Designing an antibody Fv against a streptococcal DUF6287 protein

The site on this DUF6287 domain-containing protein from Streptococcus canis posed a mixed chemical problem. Its strands offered aliphatic side chains, while the adjoining loops presented glycines, polar groups and tyrosines. A binder had to cover the nonpolar surface without stranding hydrogen-bonding groups.

Target sequence: MDLESIKQGNFSSISGTWRRARDGSTLVFDNQGLTDQSLELSISIVDGNVIGSLKQNDSMTGGSIVVFLPAGVSHPYATNEAPDKSDQTKERIWSGNGIAYDDSDFYYKVGN

Starting Fv: VH: EVQLQQSGPELVKPGASVKVSCKASGYTFTLYDLYWVKQNHGESLEWIAYINTRFGIAFYNQKFQGKATVTLDKSSSTAFMHLNSLTSEDSAVYYCARLDIKELFWGQGTLVTVSA VL: QAVVTQESALTTSPGETVTLTCRSSTGAVANVYEVNWVQEKPDHLFSGLIGVNNNKSPGVPARFSGSLTGDKAVLTITGAQTEDEAIYFCALDYWSALVFGGGTKLTVL

The predicted pose of the binder on its target:
């Protein structure tokens, strides 16, 4: 996972399918971003951090924060009360609005 | 002690703007996100906006897109909601609420009255 | 946009068990929404009761519990007290959007 490339709009380092166990949902990336045309992903730089903003094209949702987590990096919102229980030896993608950091709440790359 | 202290009541004319503040204390501001909620005439509740306090990223209910703008001042642990082009339909009580794993923690509310 | 439906009013007596329900127009609640329960007492006094994963807020009496089943969220008050007379809102959270129910006015006689 190459955060500098993602910052520049190049998603090649995360291309492929990512699955979250909680609901079985997937995110599929190519080199240009998400392949699902019903989703919009915008990248923001906040105090040097690369953060995503994910929206559905329908008007029924607000949106979701996306955090790109290299191996060995904990979720920036994790606390002692809500610890990051993911497999931190792996690259993960987290998408949500807050406080659910169980292993099943993270996207892991499936296949290759 | 956790507190969300909102700014006082506003009486404004149609077409004006208002800025509601929500000052947090008793916790680390950037670790918990905030919602803004409208209570219509003491009845229904409507979500206006969500703001991630760490990164300043906001999401809006489409109904309030263009009406409401939310911002932060991290140094003062304060969130703001700006309402523009006010009409009588904007007369309501407005709340900020903190998202926590155990609860939505609510501010005391800010009454906004739009009167000719 | 989802519509969230609650009973408009319920009446119970001290010591009785009462259940309040919260349904989504999309039909699914469990594993789709994060659910919050909020109590409104007179003069617009809002207090959180139940949060994520049905966690109780600090100081919430043991008689309050939350549960989720496929198409609904349920707030149960086991042994209702007169001080439980209030309006109860559920809020379904999906992708940062909170969709509130219309609220249930609980009367304890």
């Amino acid at each position: 996972m190459d955060l500098e490339s993602i910052k520049q709009g190049n998603f090649s380092s995360i291309s492929g399918t990512w699955r979250r166990a909680r609901d079985g949902s997937t995110l599929v990336f190519d080199n240009q971003g998400l392949t699902d045309q019903s989703l919009e992903l915008s990248i923001s730089i906040v105090d040097g951090n690369v953060i995503g903003s994910l929206k559905q094209n329908d008007s029924m949702t607000g949106g979701s924060i996306v955090v790109f987590l290299p191996a060995g990096v904990s979720h920036p919102y994790a606390t002692n009360e809500a610890p990051d229980k993911s497999d931190q030896t792996k690259e993960r993608i987290w998408s949500g609005n807050g406080i659910a950091y169980d292993d099943s709440d993270f996207y892991y790359k499936v296949g290759n | 002690e956790v507190q969300l202290q909102q700014s006082g009541p506003e009486l404004v004319k149609p077409g004006a703007s208002v800025k509601v503040s929500c000052k947090a204390s008793g916790y680390t501001f950037t670790l918990y996100d905030l919602y803004w909620v409208k209570q219509n005439h003491g009845e229904s509740l409507e979500w206006i906006a969500y703001i991630n306090t760490r990164f300043g990223i906001a999401f809006y209910n489409q109904k309030f897109q263009g009406k409401a703008t939310v911002t932060l001042d991290k140094s003062s642990s304060t969130a703001f909601m700006h309402l523009n082009s006010l009409t009588s339909e904007d007369s309501a009580v407005y709340y900020c609420a903190r998202l926590d794993i155990k609860e939505l923690f609510w501010g005391q509310g800010t009454l906004v009255t739009v009167s000719a | 946009q989802a519509v969230v439906t609650q009973e408009s009013a319920l009446t119970t007596s001290p010591g009785e068990t009462v259940t309040l329900t919260c349904r989504s127009s999309t039909g699914a609640v469990a594993n789709v929404y994060e659910v919050n329960w909020v109590q409104e007492k007179p003069d617009h006094l809002f207090s959180g009761l139940i949060g994520v994963n049905n966690n109780k807020s600090p100081g919430v009496p043991a008689r309050f519990s939350g549960s989720l089943t496929g198409d609904k969220a349920v707030l149960t008050i086991t042994g209702a007290q007169t001080e439980d007379e209030a309006i109860y809102f559920c809020a379904l959270d999906y992708w940062s959007a909170l969709v509130f129910g219309g609220g249930t006015k609980l009367t304890v006689l």

Every complex was modeled, so all structures and binding outcomes are predictions rather than measurements. Numbering is sequential along each chain. Each mutant was built from and compared with the reference, the best design up to that point.

Mutant 1. The substitutions were VH T30Y, VH D100E and VL Y94K. VH T30 had no steady contact, VH D100 grazed target I99, and VL Y94 packed on target T61. Predicted affinity was essentially unchanged, and the starting design remained the reference. The new tyrosine and lysine made only glancing contacts, the glutamate none, and VL W95 and S96 each lost a hydrogen bond to the target backbone. These positions seemed tolerant, although opposing effects could have canceled.

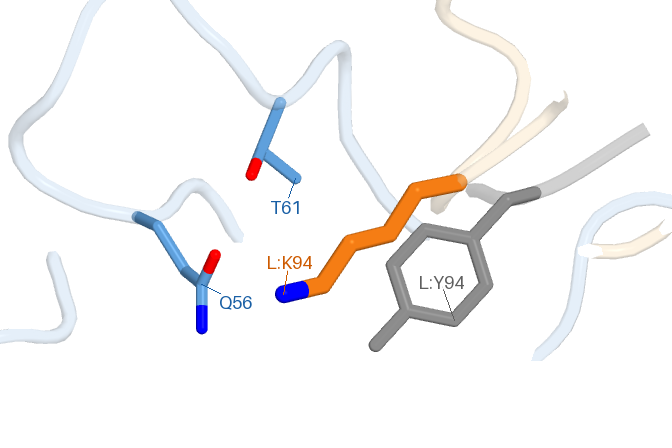
VL Y94K beside target Q56 and T61, with the old side chain gray, the new one orange and target residues blue. Each close-up shows one of several predicted models, with close polar atoms joined by dashes; the description keeps to bonds found in a majority of the models.

Mutant 2. VH Y32W, VH Y50W and VL S96Y enlarged three side chains. VH Y32 had brushed target E81, VH Y50 and VL S96 lay against target N97, and the serine hydrogen-bonded to the target G63 backbone. Predicted affinity decreased sharply. No reliable complex emerged, so crowding around target N97 was only a plausible guess.

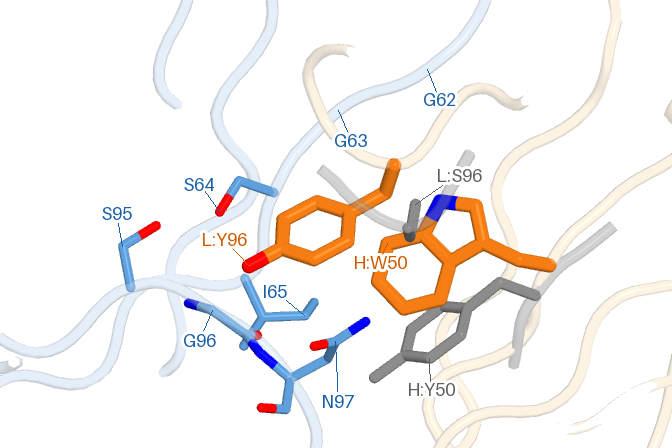
VL S96Y and VH Y50W near target G63, S64 and N97.

Mutant 3. VH Y32F was paired with VH F59I in CDR-H2, where the phenylalanine covered target S53, K55 and G62 through I65. A large decrease in predicted affinity followed. VH F32 found no steady partner, and the isoleucine reached only target G62 through S64. A flat ring can lie across the backbone that glycines leave exposed, which a short, branched side chain probably did less well.

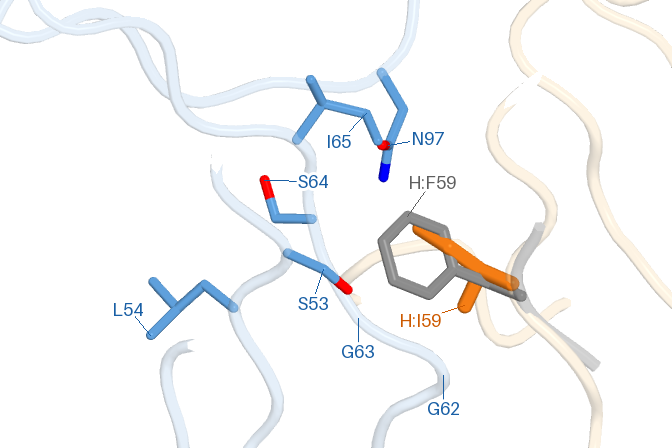
VH F59I beside target S53, G62, G63, S64 and I65.

Mutant 4. This design combined VH N52S with VL D93R. The asparagine had packed on target I65 and Y77, hydrogen-bonding to the latter, while the aspartate had no steady contact. Predicted affinity increased, making this the reference. The serine retained only target I65, and the arginine grazed target N97. In CDR-L3, VL W95 gave up its backbone hydrogen bonds, while VL S96 gained bonds to target T61 and G63. A better-seated loop may have helped, though neither substitution was tested alone.

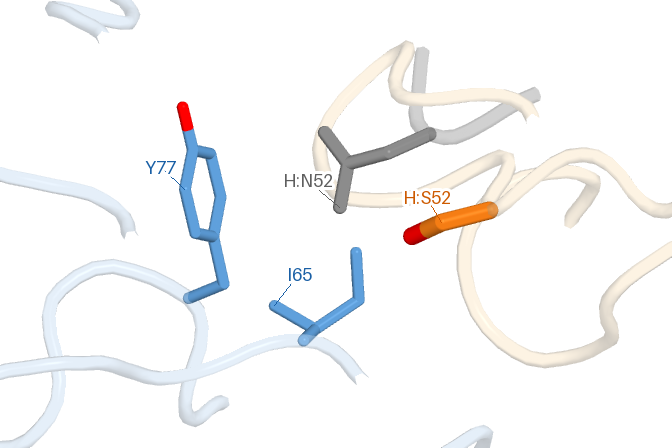
VH N52S next to target I65 and Y77.

Mutant 5. VH L31M, VH F55N and VL Y94F came next. VH L31 had skimmed target T79 and I99, VH F55 rested on target I51, I65 and Y77, and VL Y94 on target T61. The predicted affinity fell steeply, and the binder could not be placed with confidence. Putting a polar amide against a hydrophobic patch was a likely contributor.

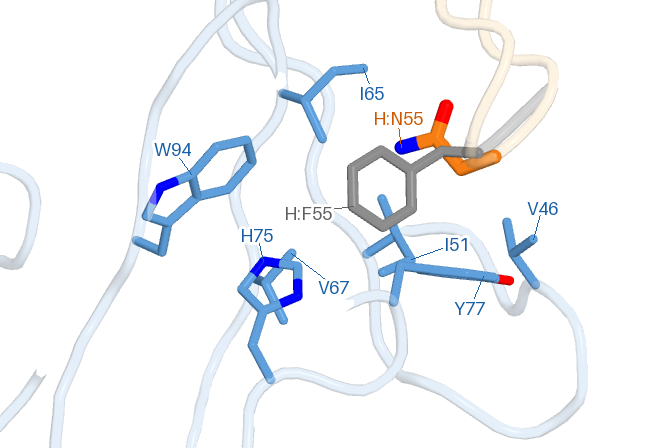
VH F55N overlaid on the reference pose, near target I51, I65, V67 and Y77.

Mutant 6. The substitutions VH R54Y, VH F55K and VL W95S involved two regions of the site. VH R54 lay on target Y77 beside VH F55, while VL W95 spanned target L39, L54 through Q56, T61, G63 and S64. Predicted affinity decreased greatly, with no dependable binding geometry. Losing the broad indole or placing a charge on the isoleucine patch could each have been responsible.

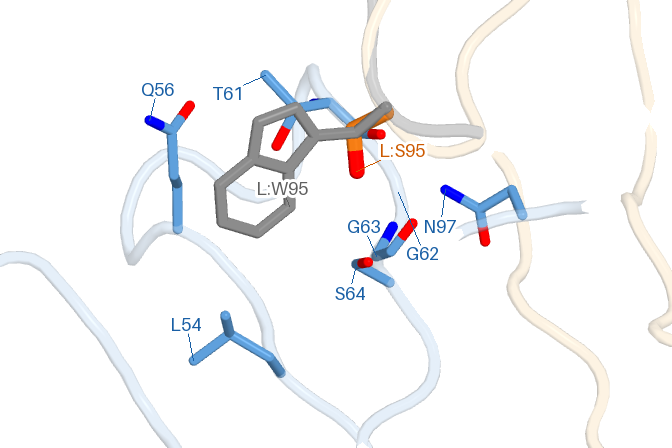
VL W95S overlaid on the reference pose, near target L54, Q56, T61 and G63.

Mutant 7. VH L31I and VH D33N accompanied VL S96R. The two CDR-H1 residues had little or no target contact, whereas the serine hydrogen-bonded to the backbone of target T61 and G63. Again the predicted decrease in affinity was large, and the pose uncertain. Arginine may have been too long for such a close approach to the target's main chain.

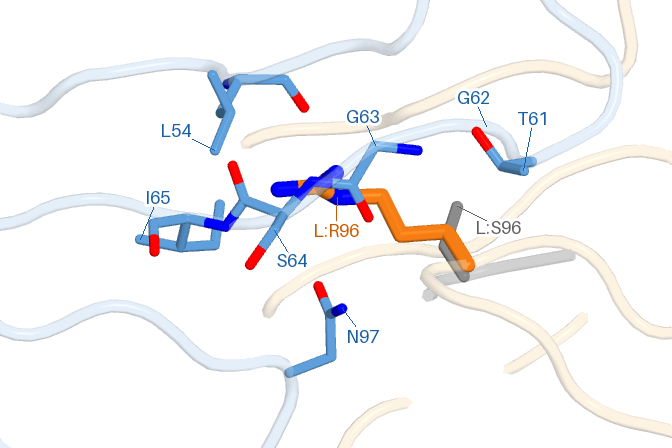
VL S96R overlaid on the reference pose, near target T61, G63 and N97.

Mutant 8. VH F55G, VH F59M and VL Y94L replaced the rings on the target's isoleucine patch, its G62 through I65 stretch and its T61, respectively. Predicted affinity dropped far below that of the reference, and no convincing complex formed. Removing so much packing surface at once was the probable cause, but the individual costs could not be separated.

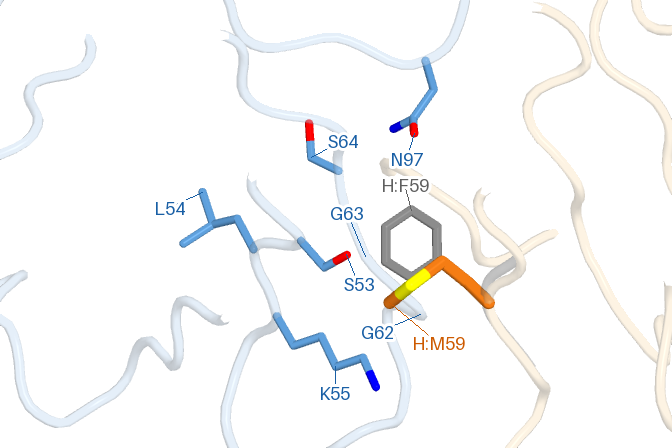
VH F59M overlaid on the reference pose, near target S53, K55, G62 and G63.

Mutant 9. VL S96Q and VL A97Y altered neighboring small residues, both of which made backbone hydrogen bonds to target T61. The result was a large decrease in predicted affinity. Glutamine kept a bond to target G63 and added others to target S64 and N97, but both residues lost target T61, and the tyrosine only brushed target M60. The new bonds apparently did not compensate for a poorer fit between the loops.

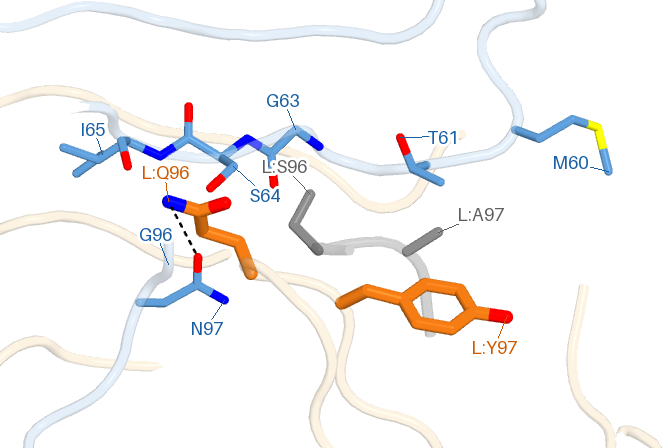
VL S96Q and A97Y beside target M60, T61, G63, S64 and N97.

Mutant 10. VH L99I and VH I101R in CDR-H3 were joined by VL N31T. Only the leucine had touched the target, lightly, at N97. Predicted affinity increased, and all three substitutions were carried forward. VH Y32 now packed on target I99, but none of the new residues made a favorable contact, and the arginine sat near the like charge of target R22. The contacts did not readily explain the gain.

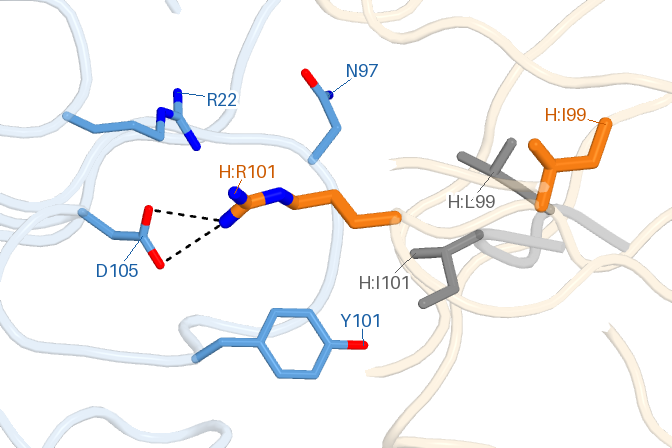
VH I101R and L99I near target R22, N97 and Y101.

Mutant 11. VH Y50T and VH F59L replaced the tyrosine on target N97 and the phenylalanine across target S53, K55 and G62 through I65. Predicted affinity decreased substantially. Threonine made no steady contact, leucine reached only target G63 and S64, and VL S96 lost a bond to target T61. As with isoleucine earlier, the shrunken footprint suggested that VH position 59 needed a ring.

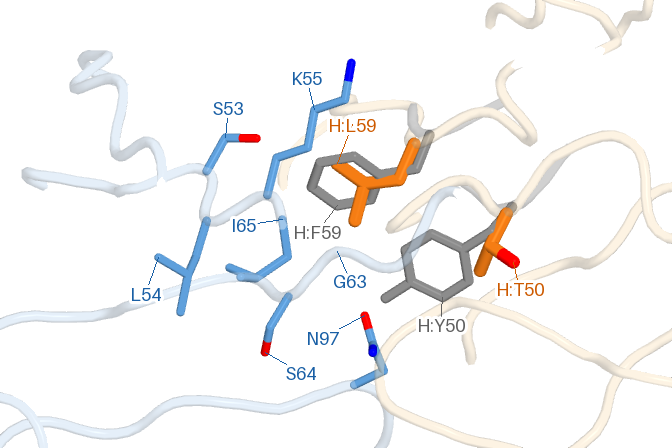
VH F59L and Y50T near target S53, K55, G63, S64 and N97.

Mutant 12. Here the substitutions were VH Y32I and VH F55M. The tyrosine had packed on target I99, and the phenylalanine on target V46, I51, I65, P76 and Y77. Predicted affinity held about level, and the reference stayed. Isoleucine lost its predecessor's contact, while methionine retained target I65 and Y77. A sizable nonpolar side chain thus seemed sufficient at VH position 55, where asparagine, lysine and glycine had all accompanied predicted losses.

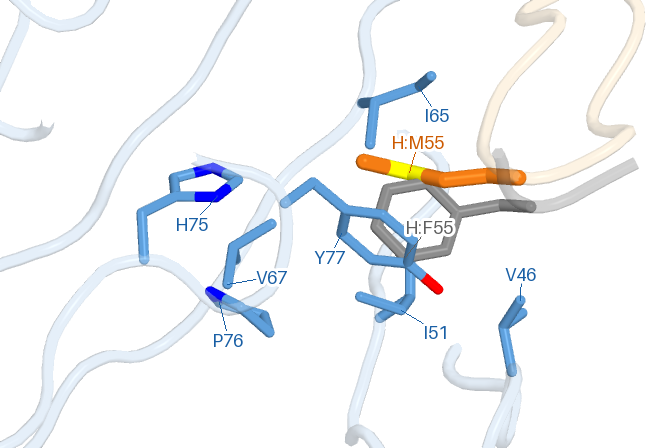
VH F55M among target V46, I51, I65, P76 and Y77.

Mutant 13. VH L31A, VH D33A and VH S52K were made together. In this reference, the leucine packed on target T79, the aspartate hydrogen-bonded to target Y77 and the G98 backbone, and the serine touched target I65 and bonded to target Y77. There was a steep fall in predicted affinity, without a trustworthy pose. Lost hydrogen bonds and a long, charged lysine in a serine's space were both plausible causes.

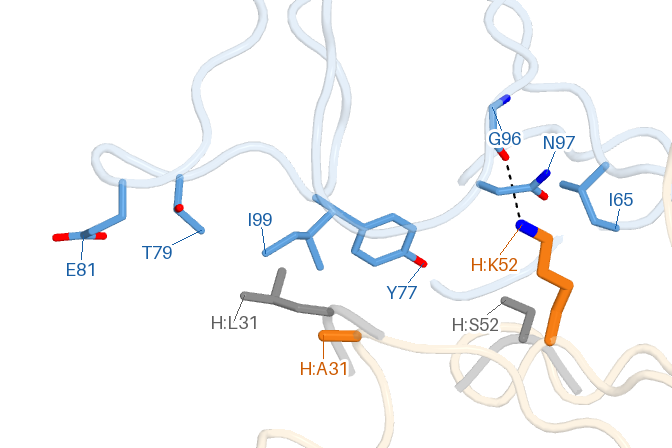
VH S52K and L31A near target I65, Y77 and T79.

Mutant 14. This mutant carried VH D100S, VL R93E and VL A97V. The aspartate had no steady contact, the arginine hydrogen-bonded to the target N97 backbone, and the alanine packed on and bonded to target T61. Predicted affinity decreased. Serine remained unengaged, glutamate merely grazed target N97, and valine kept the packing without the bond. Glutamate cannot donate to a backbone carbonyl as arginine can, which may explain part of the loss.

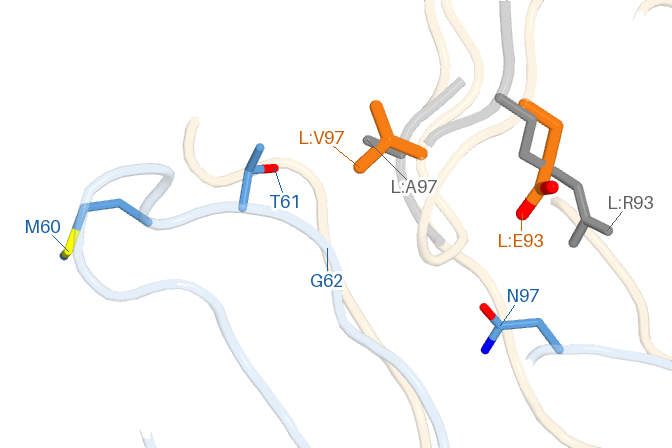
VL A97V and R93E beside target M60, T61 and N97.

Mutant 15. The substitutions were VH R101E, VH K102Y and VL Y94H. The arginine lay near target R22, the lysine had no steady contact, and the tyrosine packed on target T61. Predicted affinity increased, and this became the reference. Glutamate packed on target G98 and A100 and hydrogen-bonded to the target I99 backbone, the new tyrosine packed on target I99, and histidine retained target T61. Relieved repulsion and closer CDR-H3 contact probably both contributed.

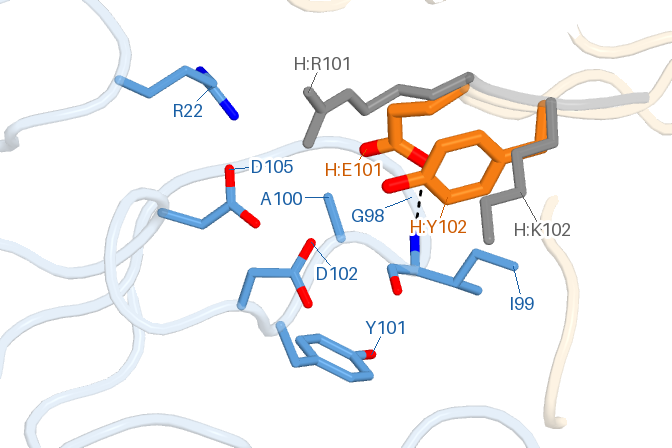
VH R101E and K102Y near target R22, G98, I99 and A100.

Mutant 15 was the best design overall, with a confidently modeled interface and much higher predicted affinity than the start. It carried VH N52S, L99I, I101E and K102Y, with VL N31T, D93R and Y94H.

Final Fv: VH: EVQLQQSGPELVKPGASVKVSCKASGYTFTLYDLYWVKQNHGESLEWIAYISTRFGIAFYNQKFQGKATVTLDKSSSTAFMHLNSLTSEDSAVYYCARIDEYELFWGQGTLVTVSA VL: QAVVTQESALTTSPGETVTLTCRSSTGAVATVYEVNWVQEKPDHLFSGLIGVNNNKSPGVPARFSGSLTGDKAVLTITGAQTEDEAIYFCALRHWSALVFGGGTKLTVL

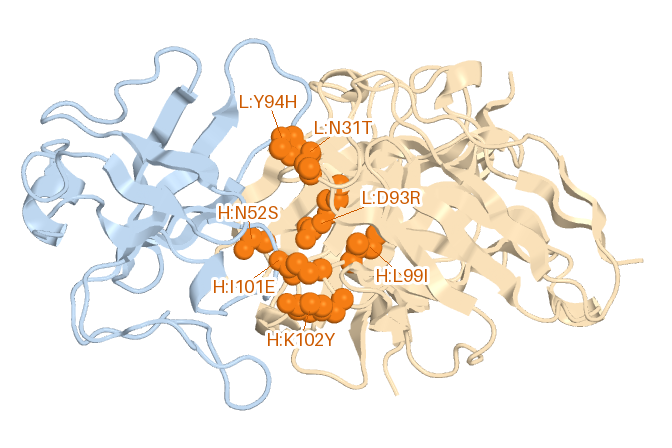
The final complex, with the target pale blue, the binder pale orange and side chains that differ from the start as orange spheres.

Although substitutions were always tested in groups, the predictions favored a consistent pattern. Around the target's G62 and G63 loop, they favored broad rings at VH F59 and VL W95, with small residues at VL S96 and A97 allowing backbone hydrogen bonds. The target's I51, I65 and Y77 patch suited nonpolar side chains at VH 55 and 57, with serine at VH 52. Target N97 was best met by VH Y50 and a hydrogen-bond donor at VL R93, and target G98 through A100 by VH E101 and Y102. VL 94 was more permissive. The features to avoid were bulk at VL 96 and 97, aliphatic replacements at VH 59, polar residues or glycine at VH 55, and probably positive charge facing target R22.